Researcher: The target is a bacterial helix-turn-helix domain-containing protein, possibly just one domain of it, and the binder is an 84-residue minibinder.

Target sequence: MSNATLDKERLLHRPLTPAEAELARAAQRCLMATLDHSRAAAITVESDDGVTPAISVPPAALRLIADLLGALSEGKPVALMPARQELTTVEAANLLNVSRPFLIKEIEAGRLPHRMVGTHRRIAFEDLQRYREKTMAQRHQALQAMADDLREQGLNY

Starting binder: SEELRRLLRYIQRLIEEAKKNPDLASEILRILFEEVKEAMDRRGISTRVLREKIEEVDDPIVALKIIEDFVKLVISILEAMARR

In silico complex, binder last:
């Protein structure tokens, strides 16, 4: 059984206190220094109940944890999403704030990649993000040109 | 200007209609550009660069957002100039 819906319980909703942020920053620095100098990593957990045995951890997982700690220490919102998260057309349209027929036209025009799973279209979350970045870049470039032109016309701020 | 702010709200409503009815997006784009051009012509503001930028874009929804960005920019500038 697979769950095709996003798991919203993976979101961290509460910002760290300043003390917690400093601990996260220190832990991030420690993990990154270790990963820069070693191919193998193990962790232990020390609590009021004692210290656990050392457990080997994949370096890639520790790097992800270090990245998470860095983002949390900076007060950034964090969401954990599975790699290769795929969206239905309804989900993708909702994220873009467009109708489903509009989204299908973008797919048919080749502007948004998809694949088929049976009779259903699936859109990779990474492709949706690239699509959004492309459209935002087009708007930014146009805005800069228009602002320059208005300035040349005597509309200065 | 109250006229430009009314125009902006109209643009925003038509963008939402274009998102709901993608077959109409290109016609909405054409109509909105002409209305913005008329409003800018009354103010002596050229829309030549706006026209060039919306013509460079293949996606009519992105072109409509560029029109919205332009009107917001003009409103912001005119209001800032009035405060000086």
């Amino acid at each position: 059984m697979s769950n095709a819906t996003l798991d919203k319980e993976r979101l961290l909703h509460r910002p760290l206190t300043p003390a917690e942020a400093e601990l996260a920053r220190a832990a991030q620095r420690c993990l990154m220094a270790t990963l820069d100098h070693s191919r193998a990593a193990a962790i232990t957990v020390e609590s009021d109940d004692g210290v656990t045995p050392a457990i080997s951890v994949p370096p890639a997982a520790l790097r992800l944890i270090a990245d998470l700690l860095g983002a949390l220490s900076e007060g950034k919102p964090v969401a954990l999403m599975p790699a290769r998260q795929e969206l239905t057309t309804v989900e993708a349209a909702n994220l873009l704030n467009v109708s489903r027929p509009f989204l299908i036209k973008e797919i048919e025009a080749g502007r948004l990649p998809h694949r088929m799973v049976g009779t259903h279209r699936r859109i990779a979350f990474e492709d949706l993000q690239r699509y959004r970045e492309k459209t935002m870049a087009q708007r930014h470039q146009a805005l800069q040109a228009m602002a320059d032109d208005l300035r040349e016309q005597g509309l200065n701020y | 200007s109250e006229e430009l702010r009314r125009l902006l709200r109209y643009i925003q409503r038509l963008i939402e209609e274009a998102k709901k009815n993608p077959d109409l997006a290109s016609e909405i784009l054409r109509i909105l550009f002409e209305e913005v051009k008329e409003a800018m012509d009354r103010r002596g503001i050229s829309t030549r660069v706006l026209r060039e930028k919306i013509e460079e874009v293949d996606d009519p929804i992105v072109a409509l957002k560029i029109i919205e960005d332009f009107v917001k920019l003009v409103i912001s500038i005119l209001e800032a100039m009035a405060r000086r």

What does the site look like?

Modeller: One part includes target S99, F102, K105, E106 and R111. The other follows a helix through R139, A142, M146 and L150 into a tail ending at Y157. All structures and outcomes here are computed predictions, with no experimental confirmation. Each mutant is compared with its parent, the best design so far.

Researcher: Can K53N with A80Q be regarded as beneficial for engaging the target?

Modeller: No, the pair is predicted to be detrimental. In binder helix 3, K53 rests against target A142 and A145, while asparagine reaches only A142. In helix 4, Q80 lies against target Y157, which alanine only grazes. Either substitution could be responsible, and neither is kept.

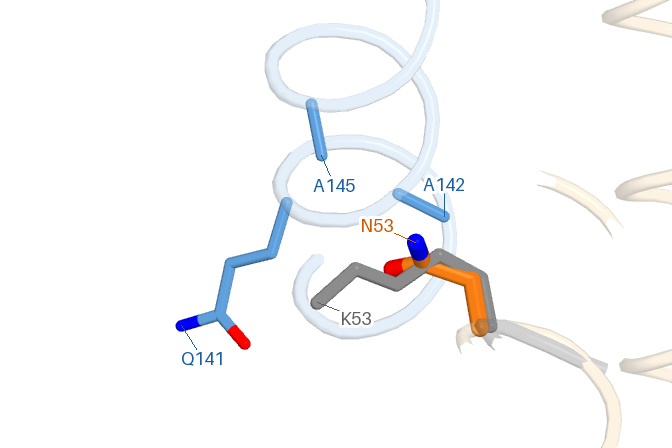
K53N beside target Q141, A142 and A145, with the old side chain gray, the new one orange and target residues blue. These views use one predicted model apiece and draw its polar contacts as dashes; a bond that most other predictions lack is treated as absent in the text.

Researcher: Verdict on R48D?

Modeller: Detrimental, as modelled, so the parent stays. R48 in binder helix 3 brushes target D149, and aspartate makes no lasting contact. Replacing a positive charge with a negative one near that carboxylate plausibly turns attraction into repulsion.

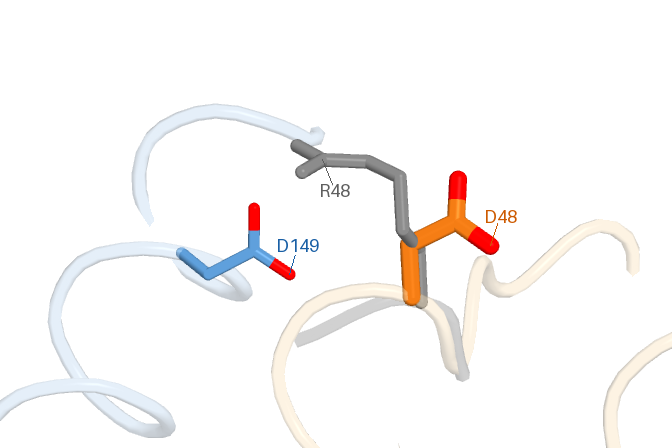
R48D beside target D149.

Researcher: What would you expect K53L with V74R to do to binding strength?

Modeller: Probably weaken it greatly, so both are dropped. In the parent, K53 meets target A142 and A145, and V74 in helix 4 meets target L150. The mutant cannot be placed reliably on the target. A charged arginine facing leucine is a likely cause, though its effect is not isolated.

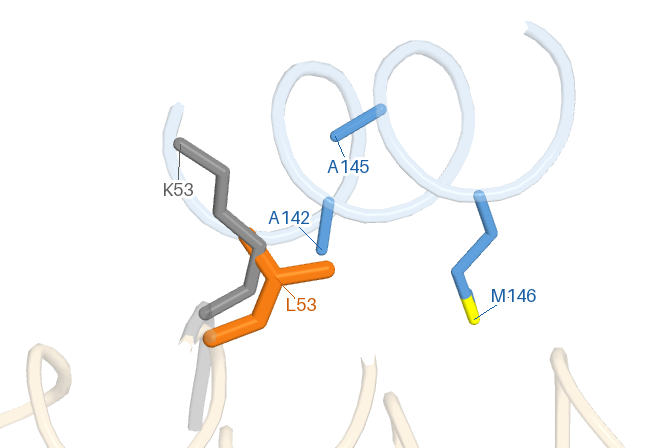
K53L beside target A142, A145 and M146.

Researcher: Claim: the mutant with F70Y and M81R binds about as well as the parent. True or false?

Modeller: False; it is predicted to bind better and becomes the parent. In binder helix 4, Y70 preserves the ring's contact with target M146 and L150. M81 only skims the target's tail, whereas arginine, a good donor to carbonyls, hydrogen-bonds to the backbone of G154 and N156. Binder S76 and I77 also gain contact with target Y157. A better-held tail may explain the gain, but the credit belongs to the pair.

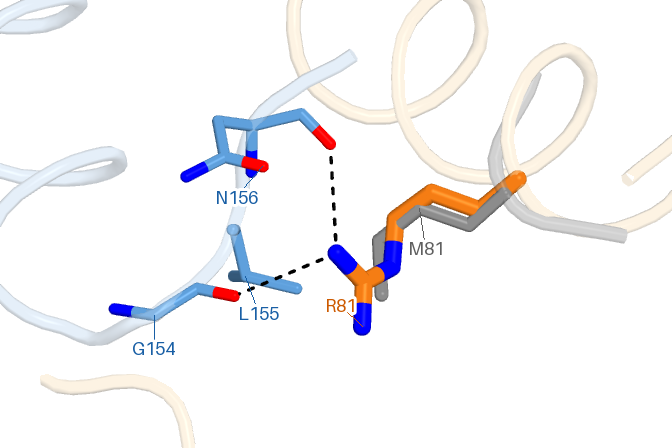
M81R beside target G154, L155 and N156.

Researcher: Would the Y70S mutant bind better or worse than the parent?

Modeller: Far worse in the prediction, with no dependable bound arrangement. Binder Y70 covers target M146 and L150, and serine is presumably too small and polar for that greasy surface. Tyrosine stays.

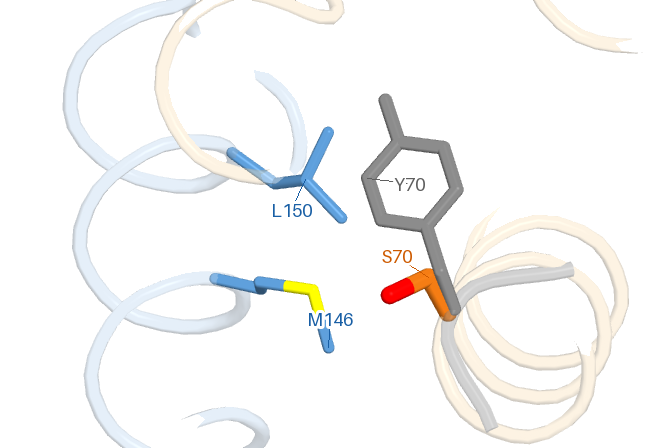
Y70S, laid onto the parent's pose, beside target M146 and L150.

Researcher: Is the effect of K20Q on affinity positive, negative or null?

Modeller: Essentially null, as computed. Either residue at this spot in binder helix 1 only grazes target S99, suggesting that the side chain contributes little. The parent keeps K20.

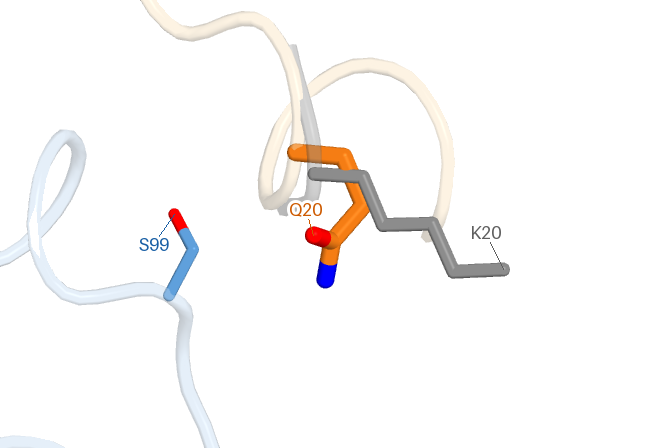
K20Q beside target S99.

Researcher: Can D59Q with K65E be regarded as beneficial?

Modeller: Yes, the pair is predicted to be beneficial, and both carry forward. Binder loop residue D59 sits near the similarly negative target E106, while neutral glutamine hydrogen-bonds to it. In helix 4, K65 lies against the similarly positive target R139, while glutamate forms a salt bridge with it. Two apparent repulsions become attractions, although their separate shares are unknown.

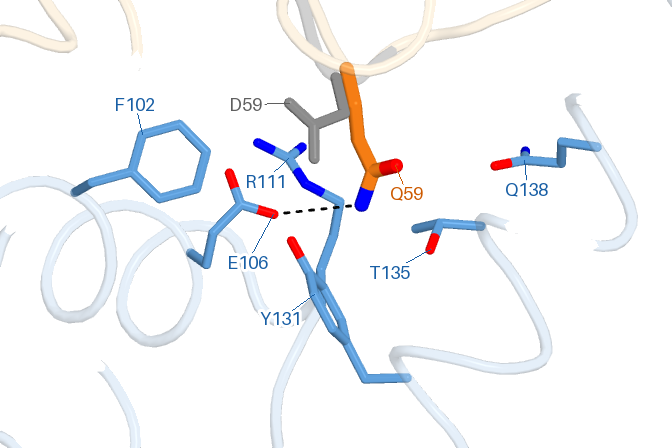
D59Q among target F102, E106, R111 and Y131.

Researcher: Verdict on I45W with V62Q?

Modeller: Strongly detrimental in the prediction, so neither is kept. Binder loop position 45 still touches target L155, and position 62 in helix 4 still touches target T135. However, binder K19 and K20 lose contacts with target V98 and S99. The larger side chains may shift the binder enough to loosen that end of the interface.

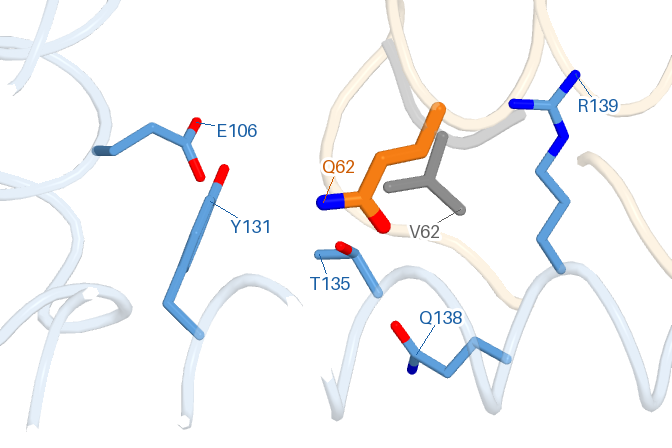
V62Q among target Y131, T135, Q138 and R139.

Researcher: What would you expect K20Q with K53A to do to binding, if anything?

Modeller: Probably nothing, and the parent stands. Binder position 20 hydrogen-bonds to target S99 through its backbone, which glutamine preserves. A53 loses target A145 and scarcely reaches A142, while binder R81 gains packing against target N156. The K53 contacts thus look dispensable, so losing A145 is unlikely to explain the earlier K53N and A80Q result alone.

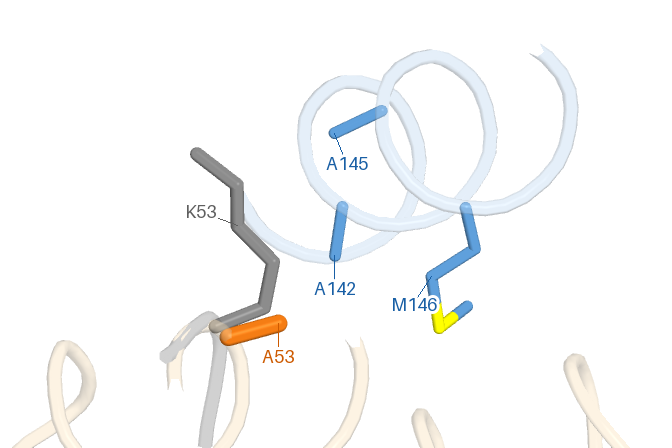
K53A beside target A142, A145 and M146.

Researcher: Claim: the mutant with K19T and L78T binds about as well as the parent. True or false?

Modeller: False; it is modelled to bind worse and is dropped. In binder helix 1, T19 keeps a hydrogen bond to target S99 but loses the backbone-to-backbone bond and lysine's packing against target V98. Binder K20 also releases S99. In helix 4, T78 gives up a faint contact with target L155. Short, branched threonine may suit the end of helix 1 poorly, but L78T could contribute too.

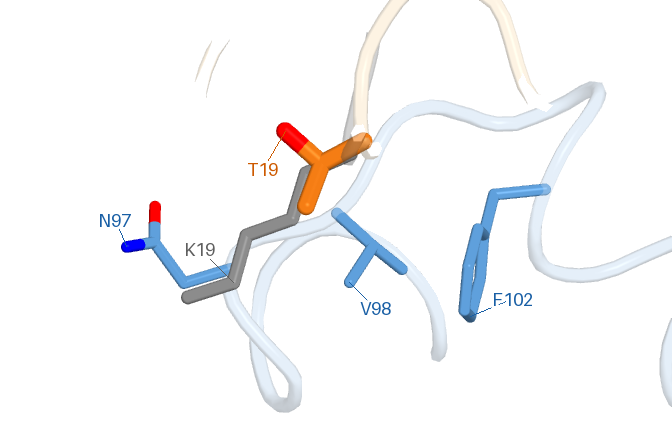
K19T beside target N97, V98 and F102.

Researcher: Would the mutant with I66F and D69W bind better or worse than the parent?

Modeller: Much worse, by prediction, so the parent remains. In binder helix 4, F66 trades target M146 for Q138, and W69 leans on target R139 without aspartate's salt bridge. Helix 1 also loses contacts with target V98 and S99. Both the added bulk and the missing charge pair are plausible causes.

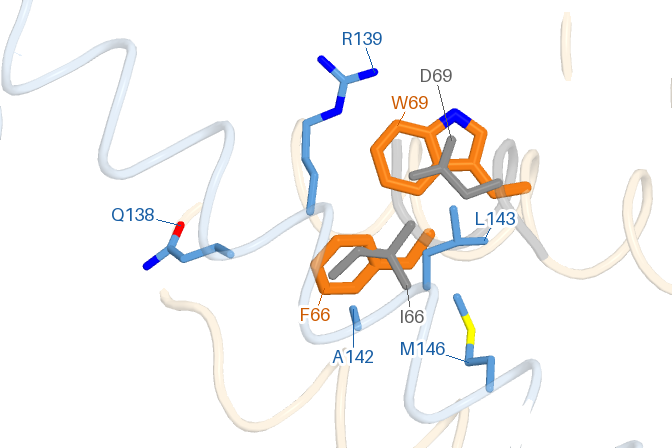
I66F and D69W among target Q138, R139, A142, L143 and M146.

Researcher: On the current parent, is the effect of K20Q alone positive, negative or null?

Modeller: Null, with about the same predicted affinity. The hydrogen bond to target S99 persists, as expected for one made by the backbone, and binder R81 adds packing against target N156 without evident benefit. K20 stays.

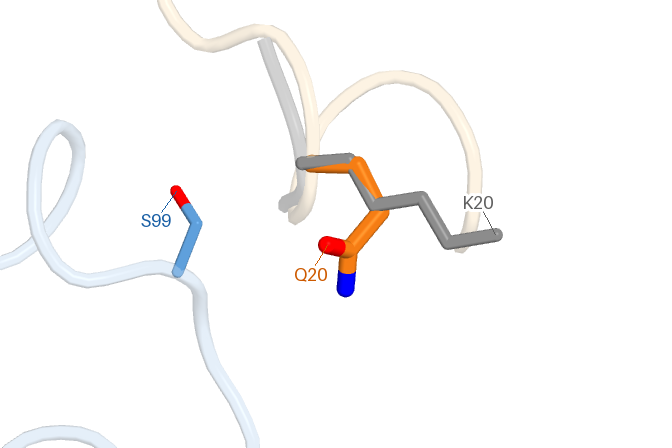
K20Q next to target S99.

Researcher: Can I45L with R81N be regarded as beneficial?

Modeller: No, the pair is computed to be inconsequential and is not adopted. Binder position 45 moves from target L155 to Q153, and binder I77 loses target L150. N81 hydrogen-bonds to the target backbone at N156, where this parent's arginine uses G154. A shorter donor can apparently hold the tail too.

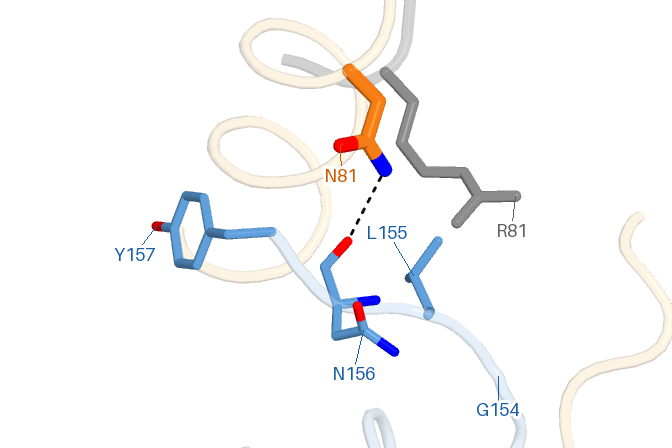
R81N beside target G154, L155, N156 and Y157.

Researcher: Verdict on V62M with I77L?

Modeller: Detrimental, as modelled, so both are discarded. In binder helix 4, M62 reaches target Q138 as well as T135, while L77 keeps target L150, L155 and Y157 but loses N156. Despite new packing elsewhere, binder K19 and K20 again lose contacts with target V98 and S99. Both mutants that enlarge position 62 show that loss, hinting at limited room, though neither isolates it.

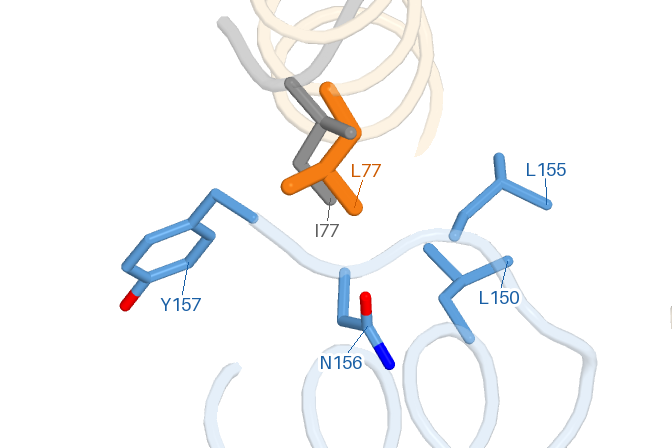
I77L among target L150, L155, N156 and Y157.

Researcher: What would you expect D23N to do to binding strength?

Modeller: Probably nothing. D23 in binder helix 2 forms a salt bridge with target K105, and asparagine replaces it with a hydrogen bond. A neutral polar partner seems sufficient here. The parent keeps aspartate.

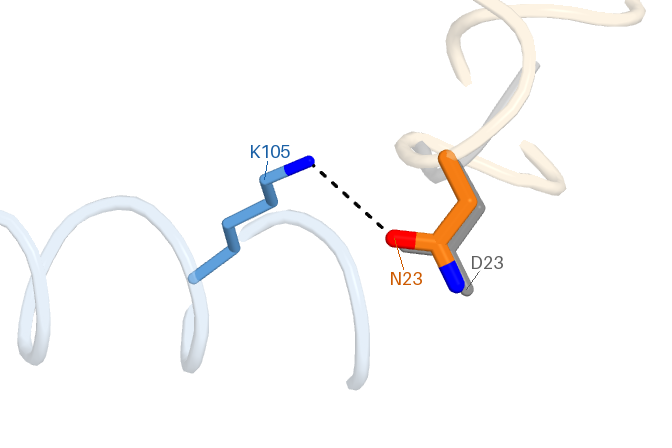
D23N beside target K105.

Researcher: Claim: the A80T mutant and the parent bind about equally. True or false?

Modeller: True, according to the prediction. Alanine and threonine both sit against target Y157 from binder helix 4, so the slightly larger side chain seems to fit without adding anything. A80 stays.

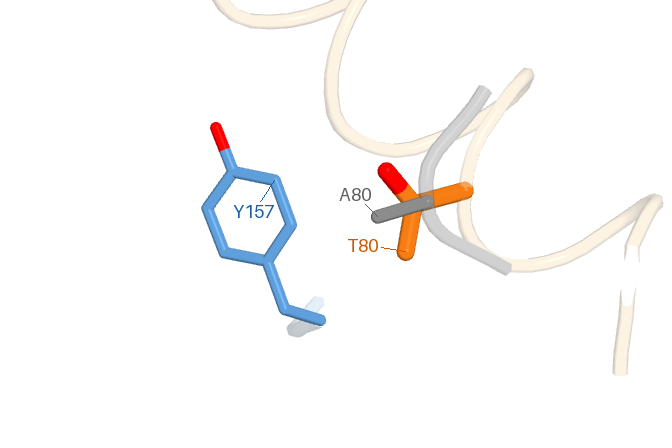
A80T beside target Y157.

Researcher: Would the mutant with I45D and I66F bind better or worse than the parent?

Modeller: It is expected to bind worse and is not kept. D45 stays against target L155 and, along with binder R43 and G44, gains hydrogen bonds to target N156. But F66 again exchanges target M146 for Q138, and binder helix 3 loses packing against target A145 and M146. The new polar bonds may fail to repay the lost hydrophobic contact, since they compete with water.

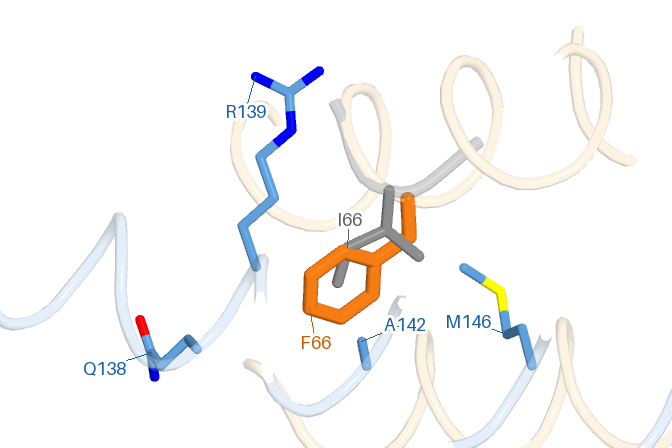
I66F among target Q138, R139, A142 and M146.

Researcher: Is the effect of I61L on affinity positive, negative or null?

Modeller: Positive, as computed, and this mutant becomes the parent. Both isomers lie against target F102 from binder helix 4, and the backbone of binder D58 gains a hydrogen bond to target R111. Leucine's branching may fit the ring or the helix better, but the contacts do not settle why.

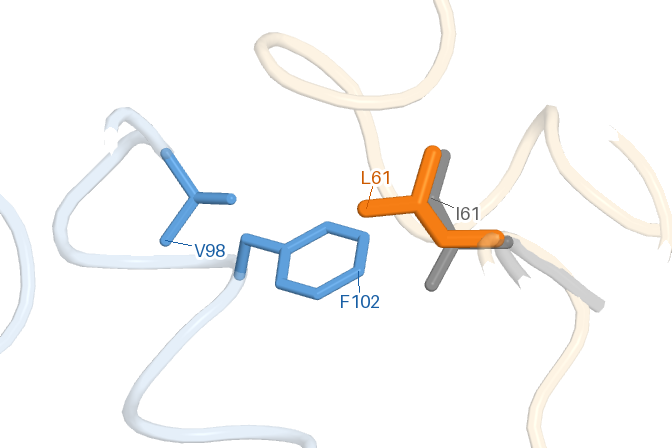
I61L beside target V98 and F102.

Researcher: Which design is best overall?

Modeller: The one carrying D59Q, I61L, K65E, F70Y and M81R. It is predicted to bind far better than the start, with a confidently modelled interface.

Its sequence: SEELRRLLRYIQRLIEEAKKNPDLASEILRILFEEVKEAMDRRGISTRVLREKIEEVDQPLVALEIIEDYVKLVISILEARARR

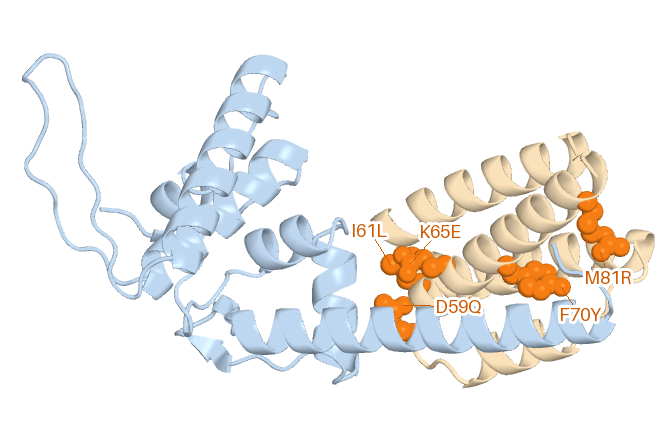
The whole final complex, with the target pale blue, the binder pale orange and side chains that differ from the start as orange spheres.

Researcher: What does this target want from a binder?

Modeller: The predictions favor a hydrophobic face on binder helix 4, where I66, Y70, L73, V74 and I77 cover the target from A142 through M146 and L150 to the tail. Position 70 suits an aromatic ring, and position 61 prefers leucine to isoleucine against target F102.

Around that face, they favor matched polar groups: a neutral hydrogen-bonding residue at binder 59 for target E106, acids at 65 and 69 for target R139, and a donor at 81 for the tail's backbone. Binder K19 and the backbone bonds to target S99 appear worth preserving, while positions 20, 23, 53 and 80 tolerate glutamine, asparagine, alanine and threonine, respectively.

They disfavor serine at binder 70 and aspartate at 48. Less certainly, because the evidence comes from paired substitutions, they also disfavor arginine at 74 and bulkier side chains at 62, 66 and 69.